# Fitting a minibinder to a DUF4430 domain

The site on this DUF4430 domain-containing protein from Rhodopirellula poses a problem of mixed chemistry. Aromatic rings lie among threonines, asparagines, charged side chains and exposed backbone. Covering the nonpolar parts releases water favorably, but burying a polar group is costly unless it finds a new partner. A binder has to balance the two.

Target sequence: MIEDYAPTGEVTFDFVIDDETTKSYVVDNVAAGSTLETLMRNLSSPKMEIGGEGTTAFVNSIEGIATNATRGWTYTVDGEFATKGIGTMELNPPTKIVWKYTTFEEATAEKE

Starting binder, 63 residues: MIIFENLTKEEAAEVVEKFVKEAEEKGYSASKFWQTIYLAYMSEEDYEEELELGGKTIIIKKN

Co-folded model of the target and the binder:
């Protein structure tokens, strides 16, 4: 049973752009159950291209850096690699989201 | 029609490399292919998605 009132809290984003640059953002008063997609589409920075919507939403690029044959964007939620797309990922603040531009092997390293 | 079911890590890496490259070359979304294959491998639940590439239907699934 869900509580009477959904709690709100802070979601922090780290976007790891390269070896020397991480851009960090804080979104306050996020209601539990909000999707990651909703939050990301409402950020004014970094510049992101997000395709699809809902269950098919996906990130094309962050800061002009696009997925290619060798690297793509993936995220962790409180240190754990994502197992859901951004439109399906419901947040339970406080939450820390880290986006990294990695090889497929790096993105799947913790899963056997 | 091509079907990939319950890809191993090594198989998923090969599928990503080949199909993301082909998608980019043919003007399809590299990111959608990359994410779909990633999620099919990483998902903790049953997963099935359909991708379109140059008139081919590609089914990626996990049971």
């Amino acid at each position: 049973m869900i509580e009477d009132y959904a709690p709100t809290g802070e979601v922090t984003f780290d976007f790891v752009i390269d070896d020397e640059t991480t851009k960090s953002y804080v979104v306050d008063n996020v209601a539990a159950g909000s999707t990651l997609e909703t939050l990301m589409r409402n950020l004014s920075s970094p510049k992101m291209e997000i395709g699809g919507e809902g269950t098919t939403a996906f990130v094309n690029s962050i800061e002009g850096i696009a997925t290619n044959a060798t690297r793509g964007w993936t995220y962790t939620v409180d240190g754990e690699f994502a197992t859901k797309g951004i439109g399906t990922m419901e947040l339970n603040p406080p939450t820390k989201i880290v986006w990294k531009y990695t090889t497929f092997e790096e993105a799947t390293a913790e899963k056997e | 029609m091509i079907i990939f079911e319950n890809l191993t890590k090594e198989e998923a890496a090969e599928v990503v490399e080949k199909f993301v490259k082909e998608a980019e070359e043919k003007g399809y979304s590299a990111s959608k292919f990359w994410q779909t294959i990633y999620l099919a491998y990483m998902s903790e639940e049953d997963y099935e998605e359909e991708l379109e590439l140059g008139g081919k239907t590609i089914i990626i699934k996990k049971n």

All structures and binding effects here are predictions from modelled interfaces, and none is measured.

The binder's first helix lies along target F104 and T108 and reaches the loop at N68 and A69. Its second helix runs from target F58 past T74 toward A82 and K111. Each trial makes substitutions in the binder and is compared with the parent sequence, the best design up to that point.

## The second helix and its neighbors

Trial 1, A13L+S31A, comes out ahead in the prediction. In the first helix, L13 keeps alanine's contact with target F104 and extends to E105. In the second, A31 gives up serine's hydrogen bonds to target N60 and T67 but touches both, along with F58. Added nonpolar coverage may outweigh those bonds, though neither substitution can be credited alone. Both enter the parent sequence.

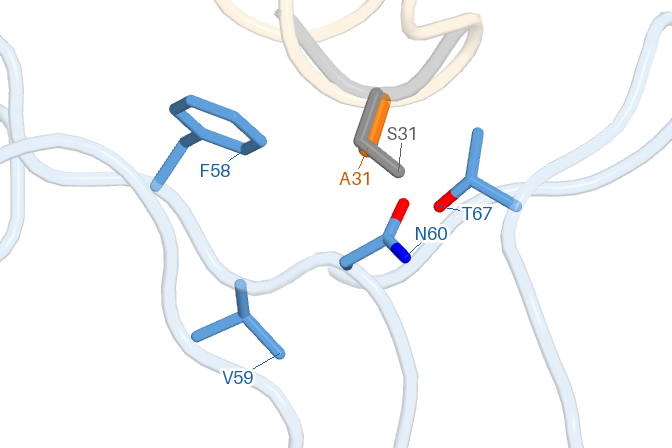
S31A beside target F58, N60 and T67, with the old side chain gray, the new one orange and target residues blue. Only one of the repeated predictions is pictured each time, with dashes for its possible hydrogen bonds; some don't hold up in repeat predictions, and the text doesn't count them.

Trial 2, L39H, is predicted to weaken binding greatly. In the second helix, leucine rests against target K84 and G85, whereas histidine shifts to T83 and K84. Binder K9 and Y38 also lose their hydrogen bonds to the target backbone. A polar, rigid ring seems to fit this loop poorly, so L39 stays.

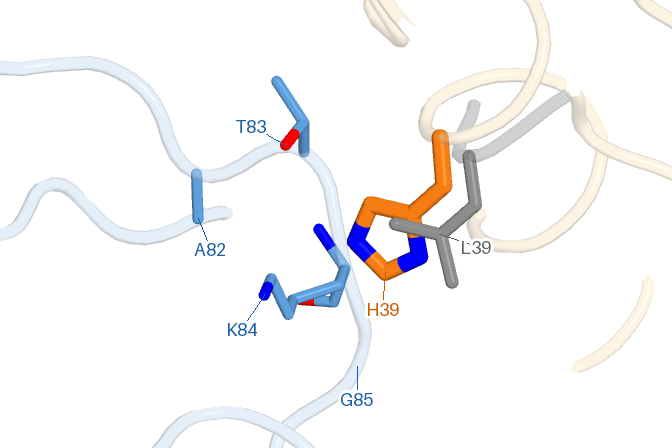
L39H near target T83, K84 and G85.

Trial 3, A31F+M42L, gives a much poorer predicted binder. No reliable bound arrangement emerges, so the new contacts are unknown. In the parent sequence, A31 sits against target F58, N60 and T67, and M42 against F81, T108 and K111. Phenylalanine may overfill the alanine's space, but branching at position 42 could also contribute.

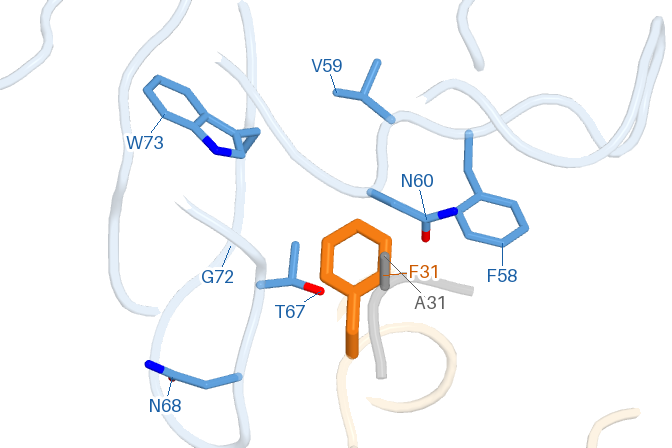
A31F among target F58, N60 and T67.

In trial 4, K9E+A31L, the modelled interface deteriorates severely, again leaving the binder's placement uncertain. Glutamate reverses the charge of K9, which hydrogen-bonds to the backbone of target T108, and leucine adds bulk beside target F58 and N60. Either could be responsible.

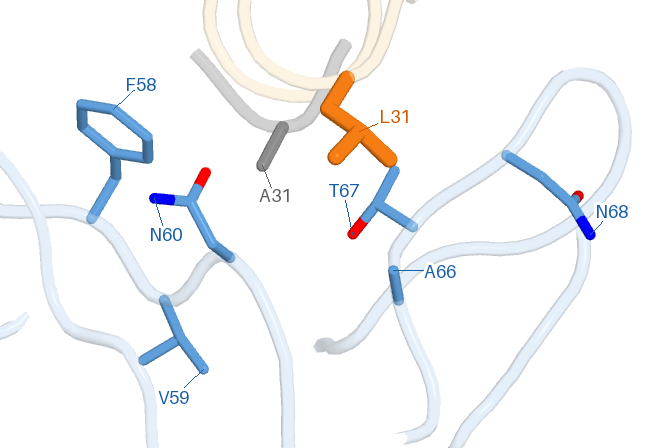
A31L beside target F58, N60 and T67.

Trial 5, A31N+Y38L, falls far behind in the prediction. N31 forms hydrogen bonds to target N60 and T67 but leaves F58. Further along the second helix, L38 retains target T74, F104 and A107, while losing T108 and A82, including tyrosine's bond to the A82 backbone. The new polar contacts apparently cannot offset the pair's losses, and the parent sequence stands.

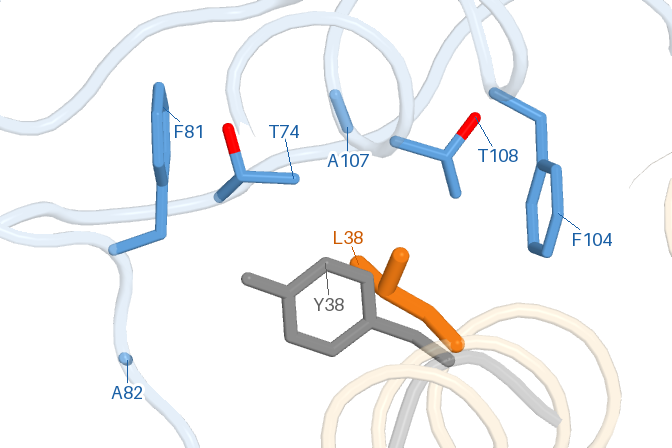
Y38L among target T74, A82, F104, A107 and T108.

## The end of the second helix

Trial 6, E44Q, leaves predicted binding essentially unchanged. This residue lies in the loop after the helix and touches target T83 as either acid or amide. Its negative charge therefore seems dispensable, and with no gain, E44 is retained.

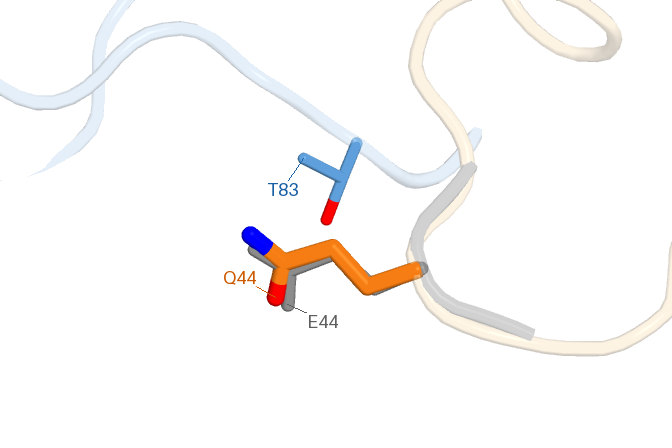
E44Q next to target T83.

Trial 7, M42K, is expected to reduce affinity. Methionine lies against target F81, T108 and K111, but lysine leaves all of them for T83. A positive charge plausibly avoids the nonpolar surface and the like charge of K111. The substitution is dropped.

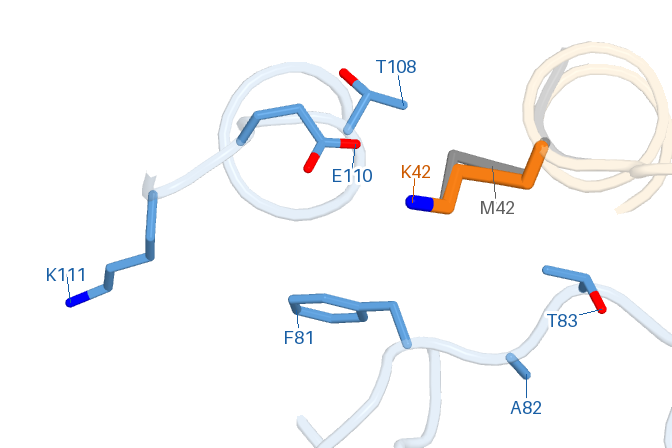
M42K near target F81, T83, T108 and K111.

## From the F58 strand to the C-terminal helix

Trial 8, Q35N, yields a better predicted binder. The shorter amide in the second helix still touches target F58 but loses glutamine's hydrogen bond to the A57 backbone. Elsewhere, binder K9 gains a salt bridge with target E112. A shorter side chain may let the helix settle more comfortably, although the local contacts do not explain the gain. N35 joins the parent sequence.

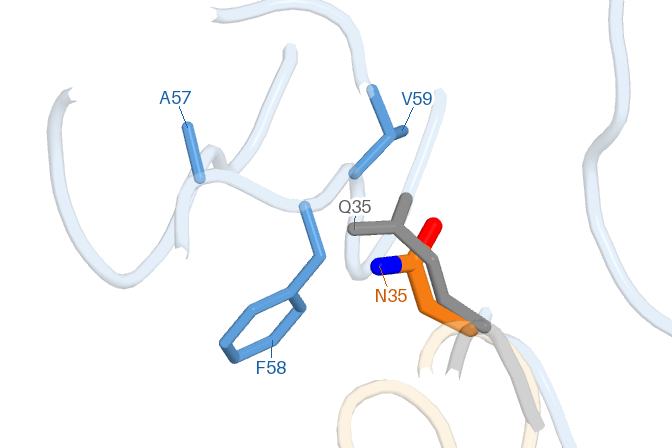
Q35N beside target A57 and F58.

Trial 9, K9Y+S43L, is predicted to weaken binding sharply. Y9 hydrogen-bonds to target T108 and touches E112, but cannot reproduce lysine's salt bridge. In the binder's loop, L43 makes firmer contact with target T83 than serine does, while binder Y38 loses its packing against A82. Lost charge pairing and a displaced tyrosine are both possible causes.

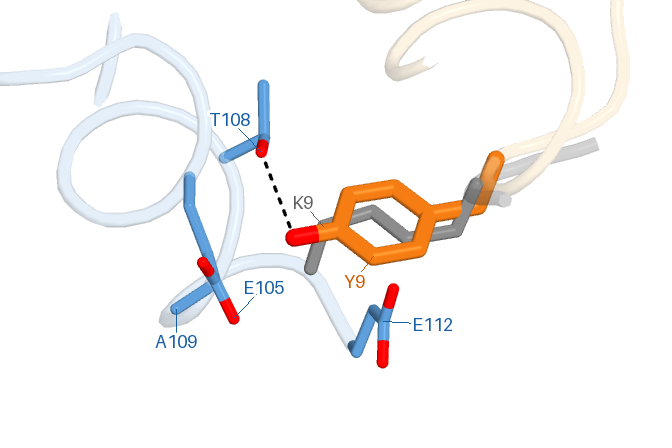
K9Y near target T108 and E112.

Trial 10, K21S+M42F, comes out far behind in the prediction. Position 21, in the first helix, only grazes target A69 with either residue. F42 keeps target T108 and K111 and adds A107, while binder Y38 loses its packing against A107 and A82, and K9 its bond to the T108 backbone. The ring may crowd Y38, though K21S could also affect the helix.

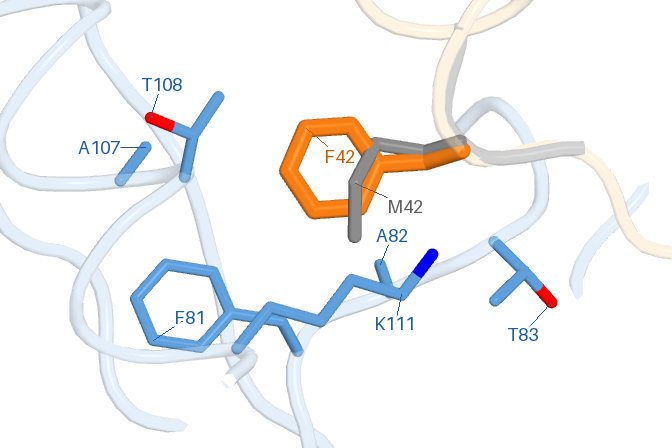
M42F among target A82, A107, T108 and K111.

## The T67 loop and the T74 strand

Trial 11, E24L+W34F, is expected to enhance affinity. In the first helix, L24 trades glutamate's hydrogen bond to the target A69 backbone for packing against A69, and keeps N68. In the second, F34 preserves tryptophan's contacts with target T67, R71, G72, T74 and F104, giving up T103. The smaller ring may fit more easily, or leucine may be cheaper to bury than an acid. Both are carried forward, their contributions unresolved.

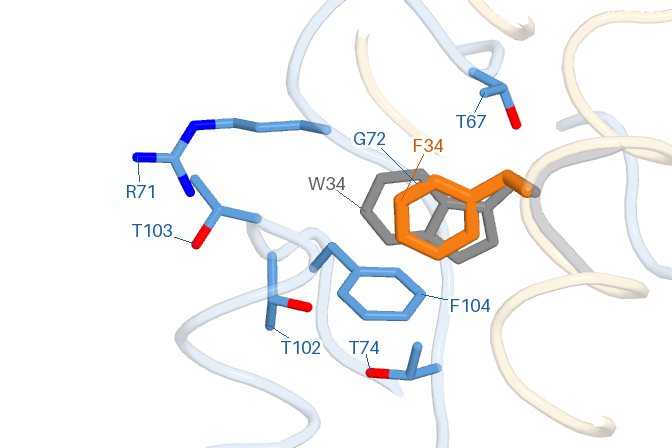
W34F among target T67, R71, G72, T74 and F104.

In trial 12, Y38F, the modelled interface deteriorates. The ring still meets target T74, A107 and T108 and gains F104, but loses A82 and the hydrogen bond to its backbone. Because only the hydroxyl is removed, this is direct evidence that the prediction values that group, probably as an anchor to A82. Y38 stays.

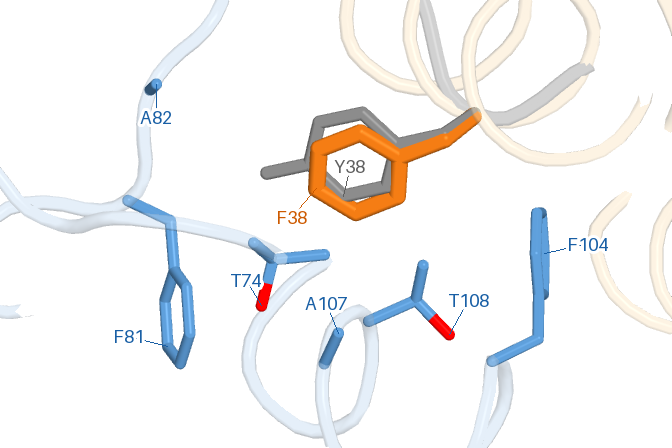
Y38F among target T74, A82, F104 and T108.

## Around the T83 loop

Trial 13, S43E+E45R, is a far poorer predicted binder, with no dependable placement on the target. The original loop residues only brush target T83 and K84, so their contacts do not explain the drop. Arginine might repel K84, or the pair might disturb the binder's own loop.

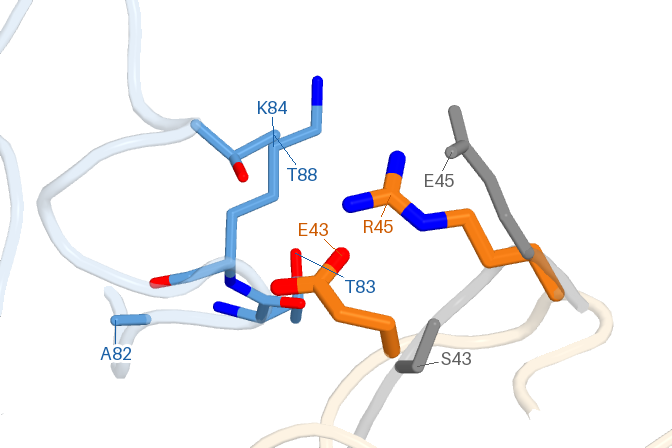
S43E+E45R laid onto the parent sequence's pose, near target T83 and K84.

Trial 14, E44A+E45D, is predicted to weaken binding. A44 hardly reaches target T83, and D45 loses glutamate's faint contact with K84. Shortening both side chains seems to withdraw the binder's loop from the target, so both glutamates remain.

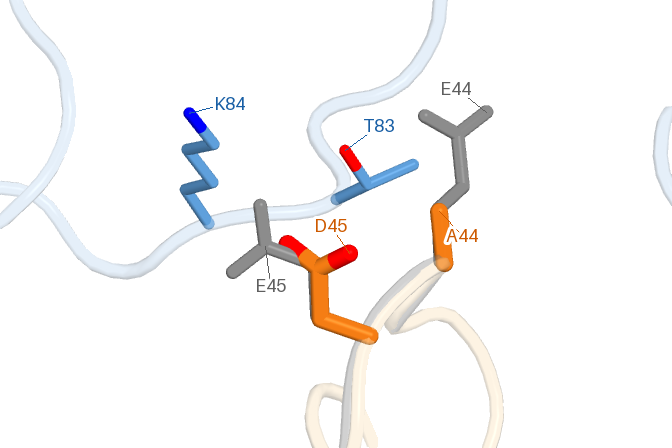
E44A+E45D beside target T83 and K84.

Trial 15, V20A+E44L, is expected to reduce affinity greatly. A20, in the first helix, still touches target A69, and L44 still touches T83. Binder F34 loses target T74, while other contacts appear. These shifts give no clear explanation, though alanine offers less packing surface and leucine may be poorly suited to a polar loop.

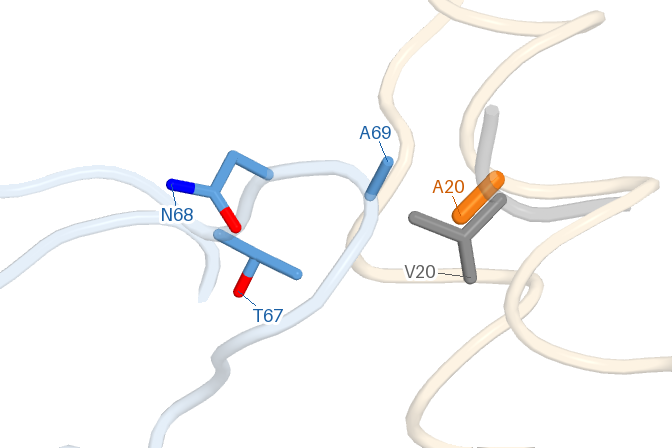
V20A near target N68 and A69.

## The middle of the second helix

In trial 16, Y38P+E49D, the modelled interface deteriorates drastically, and no bound position can be trusted. Proline removes the ring and hydroxyl that engage target T74 and A82, and it tends to break helices. That makes it the likelier cause, since binder E49, on a strand, only skims target T56, but the pair is not separated.

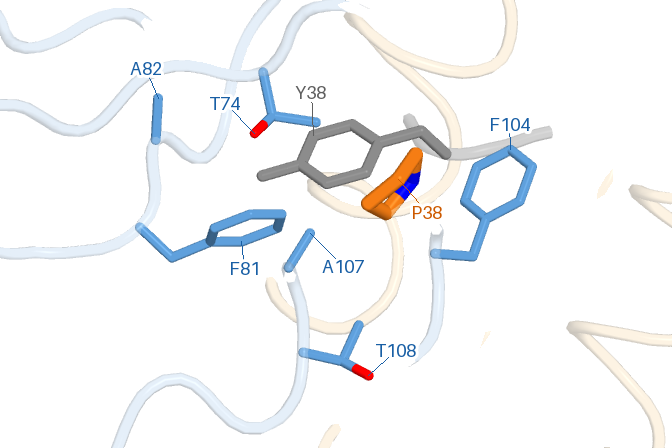
Y38P among target T74, A82, A107 and T108.

Trial 17, N35T, comes out about level in the prediction. Threonine touches target F58 as asparagine does, and small gains elsewhere bring no net benefit. Either short polar side chain appears acceptable, and N35 is kept.

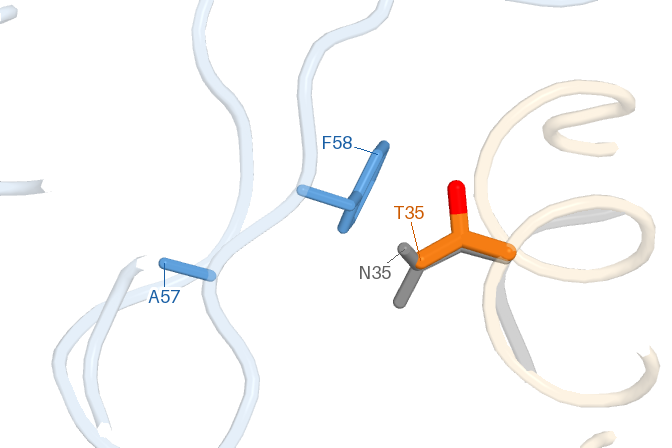
N35T beside target A57 and F58.

Trial 18, L13R+A31R, is a much poorer predicted binder. R13 keeps target F104 but loses E105, despite their opposite charges. R31 stays against target F58 and N60 and forms a salt bridge with the target's E49. Meanwhile binder L24, A30 and F34 lose target A69, T67 and T74, respectively. The long, charged side chains may unsettle the packing by more than the salt bridge repays.

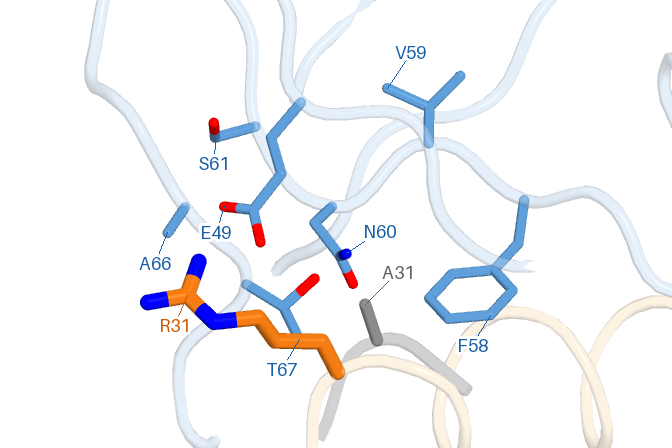
A31R near target E49, F58, N60 and T67.

## What this target asks of a binder

The best design is the one from trial 11, which carries A13L+E24L+S31A+W34F+Q35N. It comes out far ahead of the start in the prediction, and its interface is modelled with confidence.

Final binder: MIIFENLTKEEALEVVEKFVKEALEKGYSAAKFFNTIYLAYMSEEDYEEELELGGKTIIIKKN

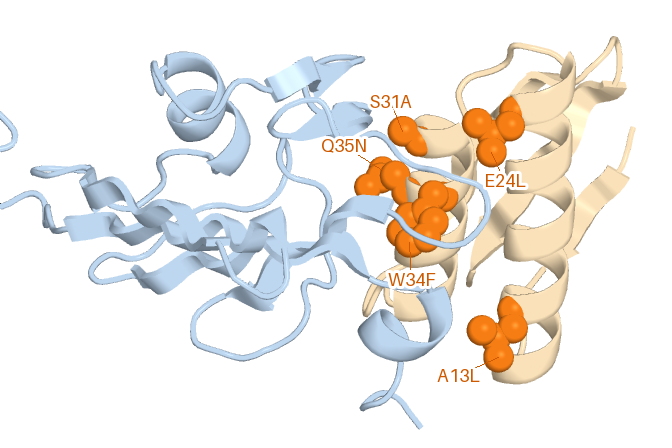
The whole final complex, with the target pale blue, the binder pale orange and side chains that differ from the start as orange spheres.

The predictions favor a largely nonpolar binder face with selected polar anchors. Binder A12, L13, V16, F34 and I37 gather around target F104, with F34 also spanning T67 to T74. Binder V20 and L24 cover the target's A69 loop. The best-supported polar anchor is binder Y38, whose hydroxyl reaches the target A82 backbone. Binder K9 bonds to the T108 backbone, though its salt bridge with E112 does not persist in the final model.

Beside target F58, the predictions favor compact side chains: alanine at binder position 31, and asparagine or threonine at 35. Every variant with a larger residue at 31 fares much worse, although each carries a second substitution. Leucine suits binder position 39, against target K84 and G85, and flexible, uncharged methionine suits 42, against T108 and K111. At 44, glutamate or glutamine serves to reach target T83.

The models argue against histidine at 39, lysine at 42, loss of the Y38 hydroxyl and, less directly, bulk at 31 or proline in the second helix. They also advise against judging a substitution by a new hydrogen bond or salt bridge alone, since on this surface such gains can come at the expense of neighboring contacts.